Q: What surface does the binder cover on this BlaI/MecI/CopY family transcriptional regulator?

Target: MGNFMDISKAEQEVMEKLWDQEDSIKQAQLLALFEADGKEWKRQTLNTFLSRLEEKGLVERKNRMVKAVYTREEYNYRQMKAAIDHMYEGRLSKFMAAFVKKNTINESEAKEVIRILEDS

Starting binder: MSEFVLVVILLMAFYAELARQGVDEEMLEDVERDLRELYREDPDQFAAAILRIARELGKDDESIYRMLREMGMSEEEARDIIRRAKEIEERQ

A: It covers the target's C-terminal helices, where Y77, M80, L92, M96, V100, I114 and L117 form a hydrophobic surface bordered by charged residues. Every structure and binding effect here is computed, not measured. Each mutant is built on the incumbent, the best binder so far, and compared with it.

Q: What happens with E to L at position 3, F to H at 14 and M to V at 27?

A: Together they are predicted to impair binding severely, and no reliable pose emerges. Binder F14 normally nestles among target Y77, M80, L92 and M96. Polar histidine may suit that patch poorly, though the other mutations could contribute.

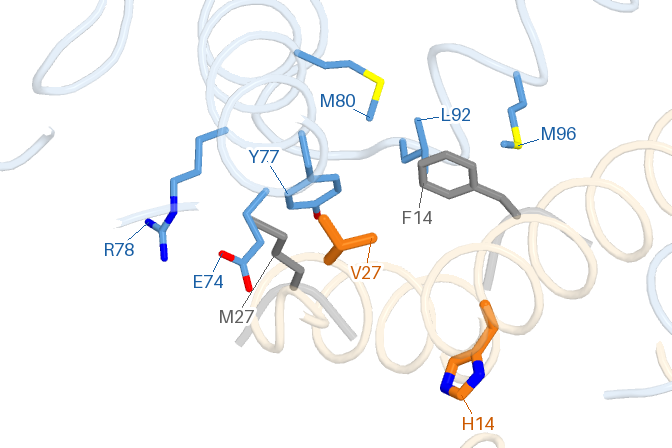
F to H at 14 and M to V at 27, overlaid on the incumbent's pose near target Y77, M80 and M96, with old side chains gray, new ones orange and target residues blue. Each close-up shows one of several predicted models, with close polar atoms joined by dashes; a bond that most other predictions lack is treated as absent in the text.

Q: And L to T at position 6, F to V at 14 and E to Q at 56?

A: This mutant is computed to be highly unfavorable, with its placement uncertain. Valine is hydrophobic but probably too small to replace the ring. Glutamine also cannot keep binder E56's salt bridge to target R115.

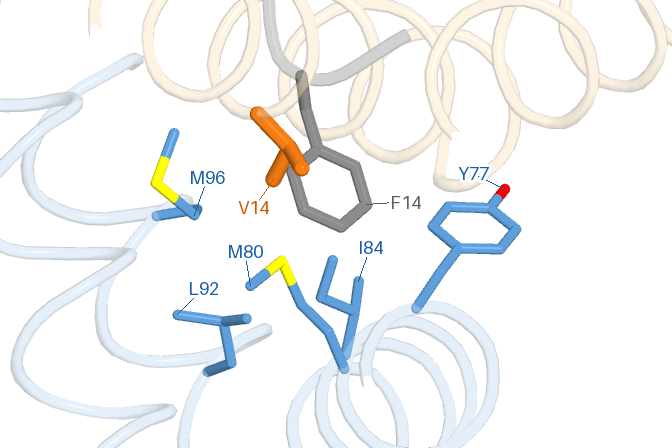
F to V at 14, with target Y77, M80, L92 and M96.

Q: What about L to I at position 6 and V to M at 7?

A: Affinity is expected to fall. Binder I6 still meets target V100 and I105, while M7 keeps target M96 and A97 but loses S93. Compact valine may fit better here.

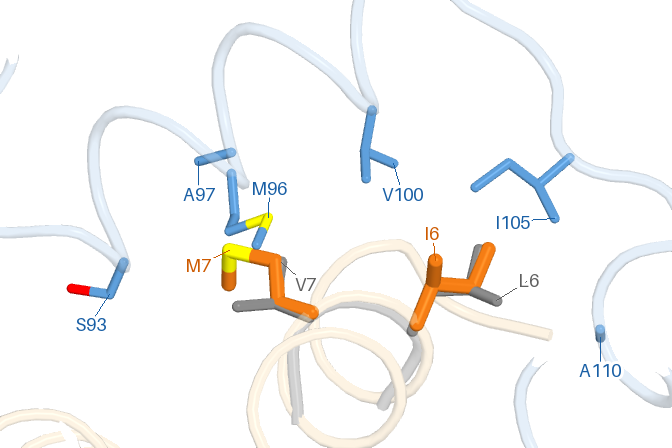
V to M at 7 and L to I at 6, with target S93, M96, V100 and I105.

Q: Suppose we take I to V at position 9, L to K at 11, A to L at 13 and M to L at 27?

A: They are predicted to impair binding greatly, leaving no dependable pose. Lysine brings charge to where binder L11 touches target L92 and M96, and leucine at 13 may crowd target I116.

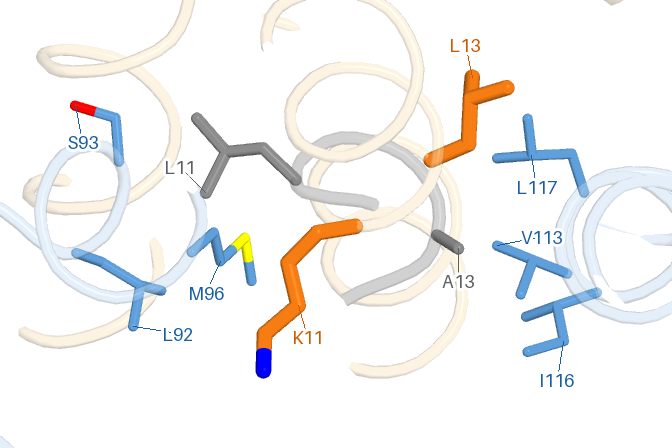
L to K at 11 and A to L at 13, overlaid on the incumbent's pose near target L92, M96 and I116.

Q: How do F to R at position 14 and I to M at 53 fare?

A: The pair is computed to be unfavorable, and its pose is unresolved. Arginine puts charge in the ring's hydrophobic site, while methionine may alter binder I53's fit against target I114 and L117.

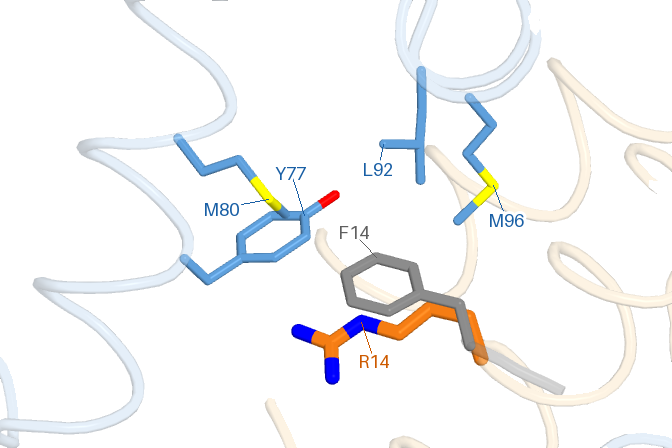
F to R at 14, with target Y77, M80, L92 and M96.

Q: What of E to K at position 3 and E to R at 56?

A: Expect sharply reduced affinity, with no trustworthy pose. Binder E3 lies by target K101, and binder E56 by target K111 and R115, so both reversals plausibly cause repulsion.

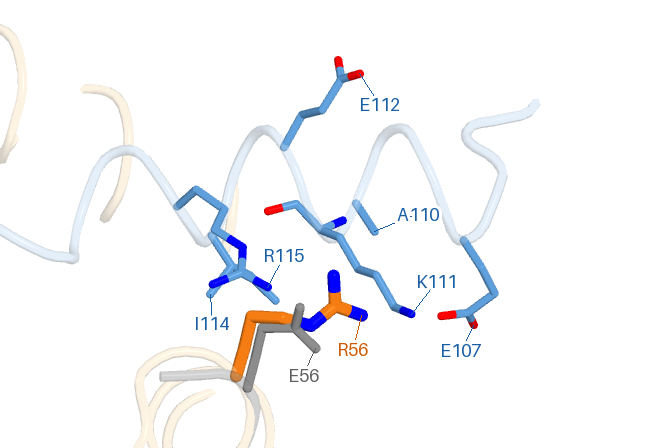
E to R at 56, overlaid on the incumbent's pose near target K111 and R115.

Q: And L to M at position 10, D to F at 24 and K to R at 59?

A: These are predicted to improve binding, and the mutant becomes the incumbent. Binder M10 keeps target M96 and exchanges V113 for V100. Binder F24 gives up a salt bridge to target R78 and rests against E74. Binder R59 hydrogen-bonds to the backbone of target L117, which lysine only grazes. Any of the three could be responsible.

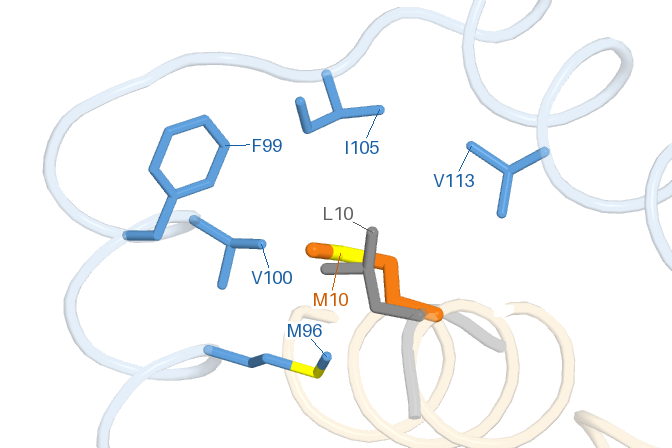
L to M at 10, with target M96, V100 and V113.

Q: What about L to A at position 11, Q to A at 21, M to W at 27 and E to R at 37?

A: The set is computed to be favorable, so all four carry forward. Binder W27 spreads over target Y77, M80 and K81, where methionine reaches E74 and Y77, and its broad ring may explain the gain. Binder A21 picks up target Y77, and binder D30 now pairs with target K81. These apparently outweigh A11 losing most of its packing and R37 trading a salt bridge with target R91 for neighboring like charges.

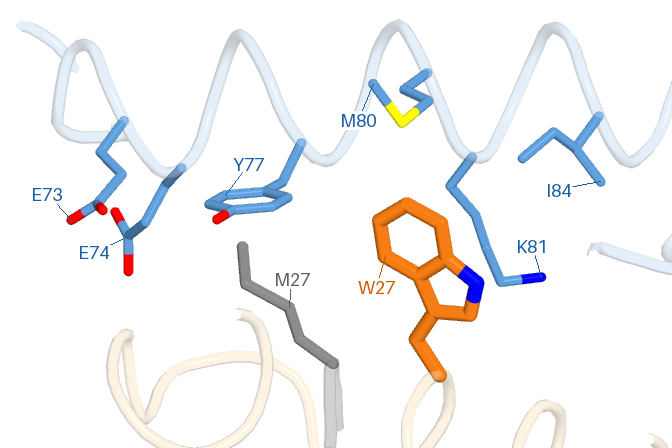
M to W at 27, with target Y77, M80 and K81.

Q: How about I to A at position 9, A to L at 13, R to H at 52 and L to F at 57?

A: A large drop in affinity is expected, and the binder finds no clear placement. Binder I9, R52 and L57 all touch target I114, so that whole cluster is probably disturbed, along with R52's salt bridge to target E107.

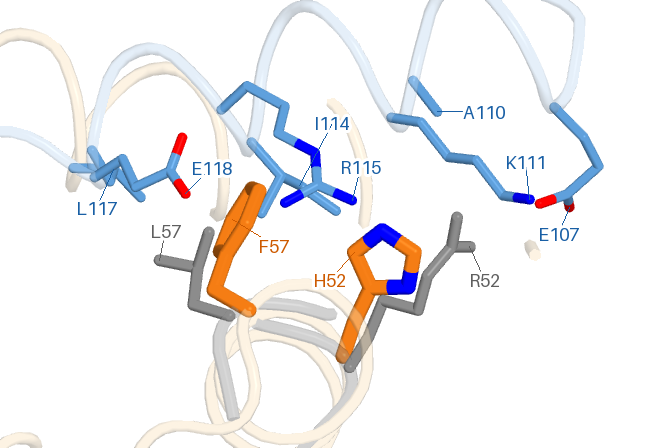
L to F at 57 and R to H at 52, overlaid on the incumbent's pose near target E107, I114 and L117.

Q: And A to I at position 13, L to M at 57 and R to K at 59?

A: This combination is computed to be strongly unfavorable, without a credible pose. Isoleucine may be too bulky against target V113 and I116. Lysine may not reproduce binder R59's hydrogen bonds to the backbone of target L117, E118 and S120.

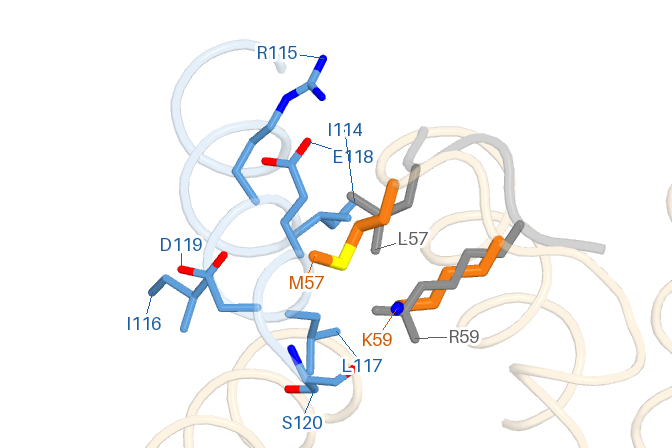
L to M at 57 and R to K at 59, overlaid on the incumbent's pose near target L117, E118 and S120.

Q: What follows from F to V at position 24 and L to N at 38?

A: They are predicted to impair binding heavily, and the pose is in doubt. In the incumbent, binder F24 covers target E74, Y77 and R78, and binder L38 leans on target S93. Both replacements offer less nonpolar surface, a likely cost.

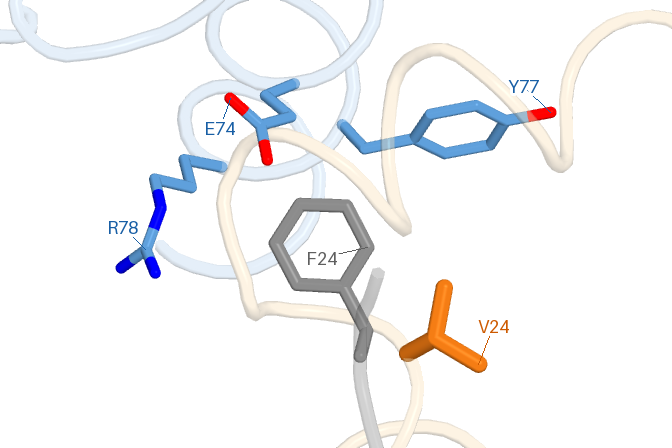
F to V at 24, overlaid on the incumbent's pose near target E74, Y77 and R78.

Q: What about L to N at position 6 and R to Q at 52?

A: These are expected to reduce affinity. Binder Q52 still touches target I114 but loses the salt bridge to E107. Binder position 6 shifts from target I105 to V100, where polar asparagine is probably a poor partner.

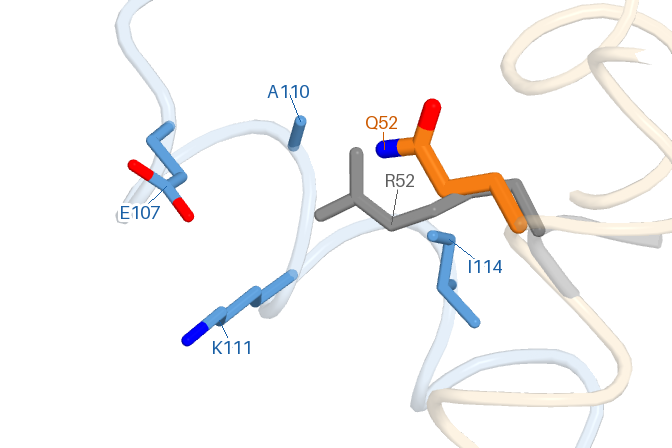
R to Q at 52, with target E107 and I114.

Q: And A to K at position 13 with F to H at 24?

A: The result is computed to be unfavorable. Binder H24 only brushes target R78. Binder K13 still meets target V113 and I116, but binder M10, M12 and R59 each lose contact with target V100 or L117, suggesting that the longer side chain unsettles the fit.

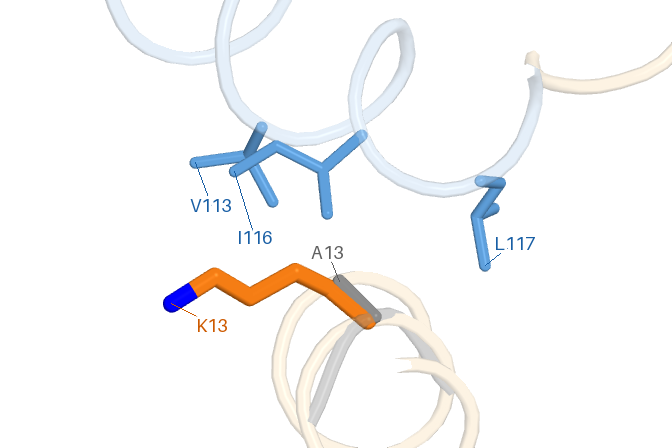
A to K at 13, with target V113, I116 and L117.

Q: What do D to E at position 30 and V to I at 31 do?

A: They are expected to enhance affinity, giving a new incumbent. Binder E30 keeps the salt bridge to target K81, despite nearing acidic D85, and binder I31 stays on target L92. Binder F24 gains target K81 and binder W27 gains target I84, so the slightly larger side chains may seat this region better.

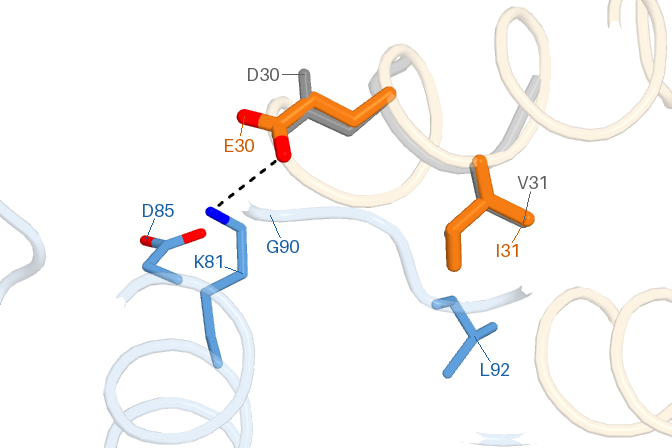
D to E at 30 and V to I at 31, with target K81, D85 and L92.

Q: How do L to T at position 6, L to A at 18 and R to E at 37 compare?

A: They are predicted to impair binding. Binder T6 touches target V100 and I105, and binder A18 keeps target Y77, but both are smaller than leucine. Binder E37 scarcely reaches target R91. Elsewhere, binder E3 loses its salt bridge to target K101, and binder M10 loses target F99.

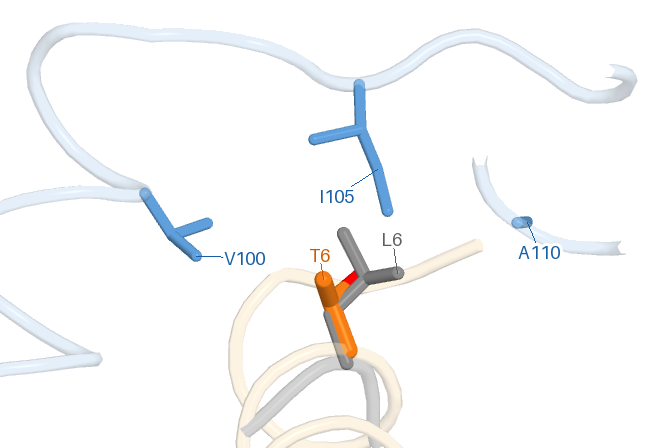
L to T at 6, with target V100 and I105.

Q: And L to V at position 18 with R to E at 37?

A: This is computed to be unfavorable, even though binder E37 forms a salt bridge with target R91 in place of like charges. Binder V18 still touches target Y77, and binder M10 again loses target F99. Shortening position 18 may be the cost, but the contacts do not settle it.

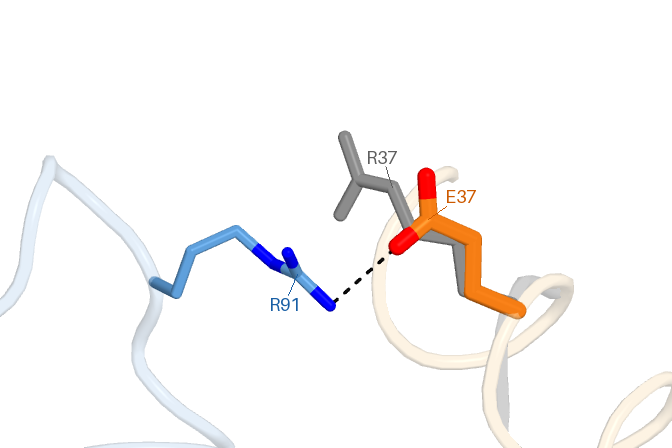
R to E at 37, with target R91.

Q: What about V to T at position 7, I to E at 9, R to E at 52 and R to K at 59?

A: Affinity is expected to drop steeply, and no convincing pose remains. Glutamates would sit against hydrophobic target I114 and acidic E107, while threonine adds polarity beside target M96 and A97. All are plausible liabilities.

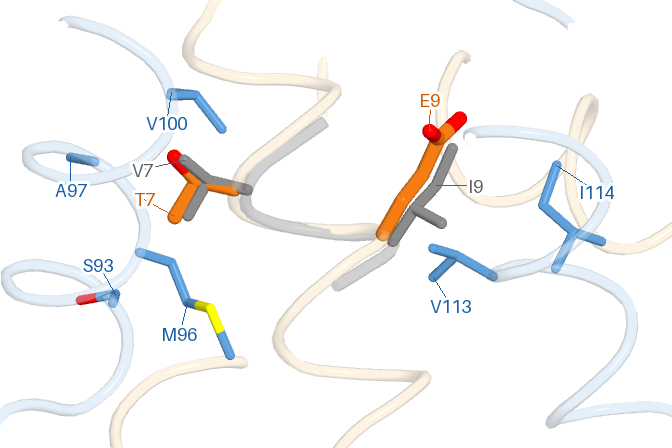
V to T at 7 and I to E at 9, overlaid on the incumbent's pose near target M96, A97 and I114.

Q: Which design is best overall?

A: The incumbent carrying M10, A11, A21, F24, W27, E30, I31, R37 and R59 is predicted to bind far better than the start, with a confidently modelled interface.

Its sequence is: MSEFVLVVIMAMAFYAELARAGVFEEWLEEIERDLRRLYREDPDQFAAAILRIARELGRDDESIYRMLREMGMSEEEARDIIRRAKEIEERQ

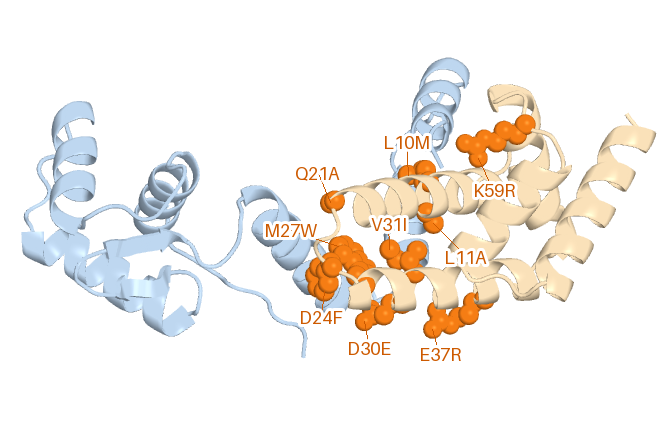
The final complex, with the target pale blue, the binder pale orange and the mutated side chains as orange spheres.

Q: What does this target want from a binder?

A: No mutation appears alone, so individual preferences are inferences. The predictions favor aromatic binder residues at 14, 24 and 27 around target Y77, with methionine at 10 against target M96, F99 and V100. They favor aliphatic side chains at binder positions 6, 7, 9, 18, 31, 38, 53 and 57, and little bulk at 13. Around the rim, they favor binder E3, E30, D34 and R52 pairing with target K101, K81, R91 and E107, and binder R59 holding the target's terminal backbone.

They disfavor polar or charged replacements in the hydrophobic center, smaller rings or aliphatics at binder positions 14 and 24, and positive charges at 3 and 56. A salt bridge to target R91 from binder position 37 does not by itself ensure a predicted gain.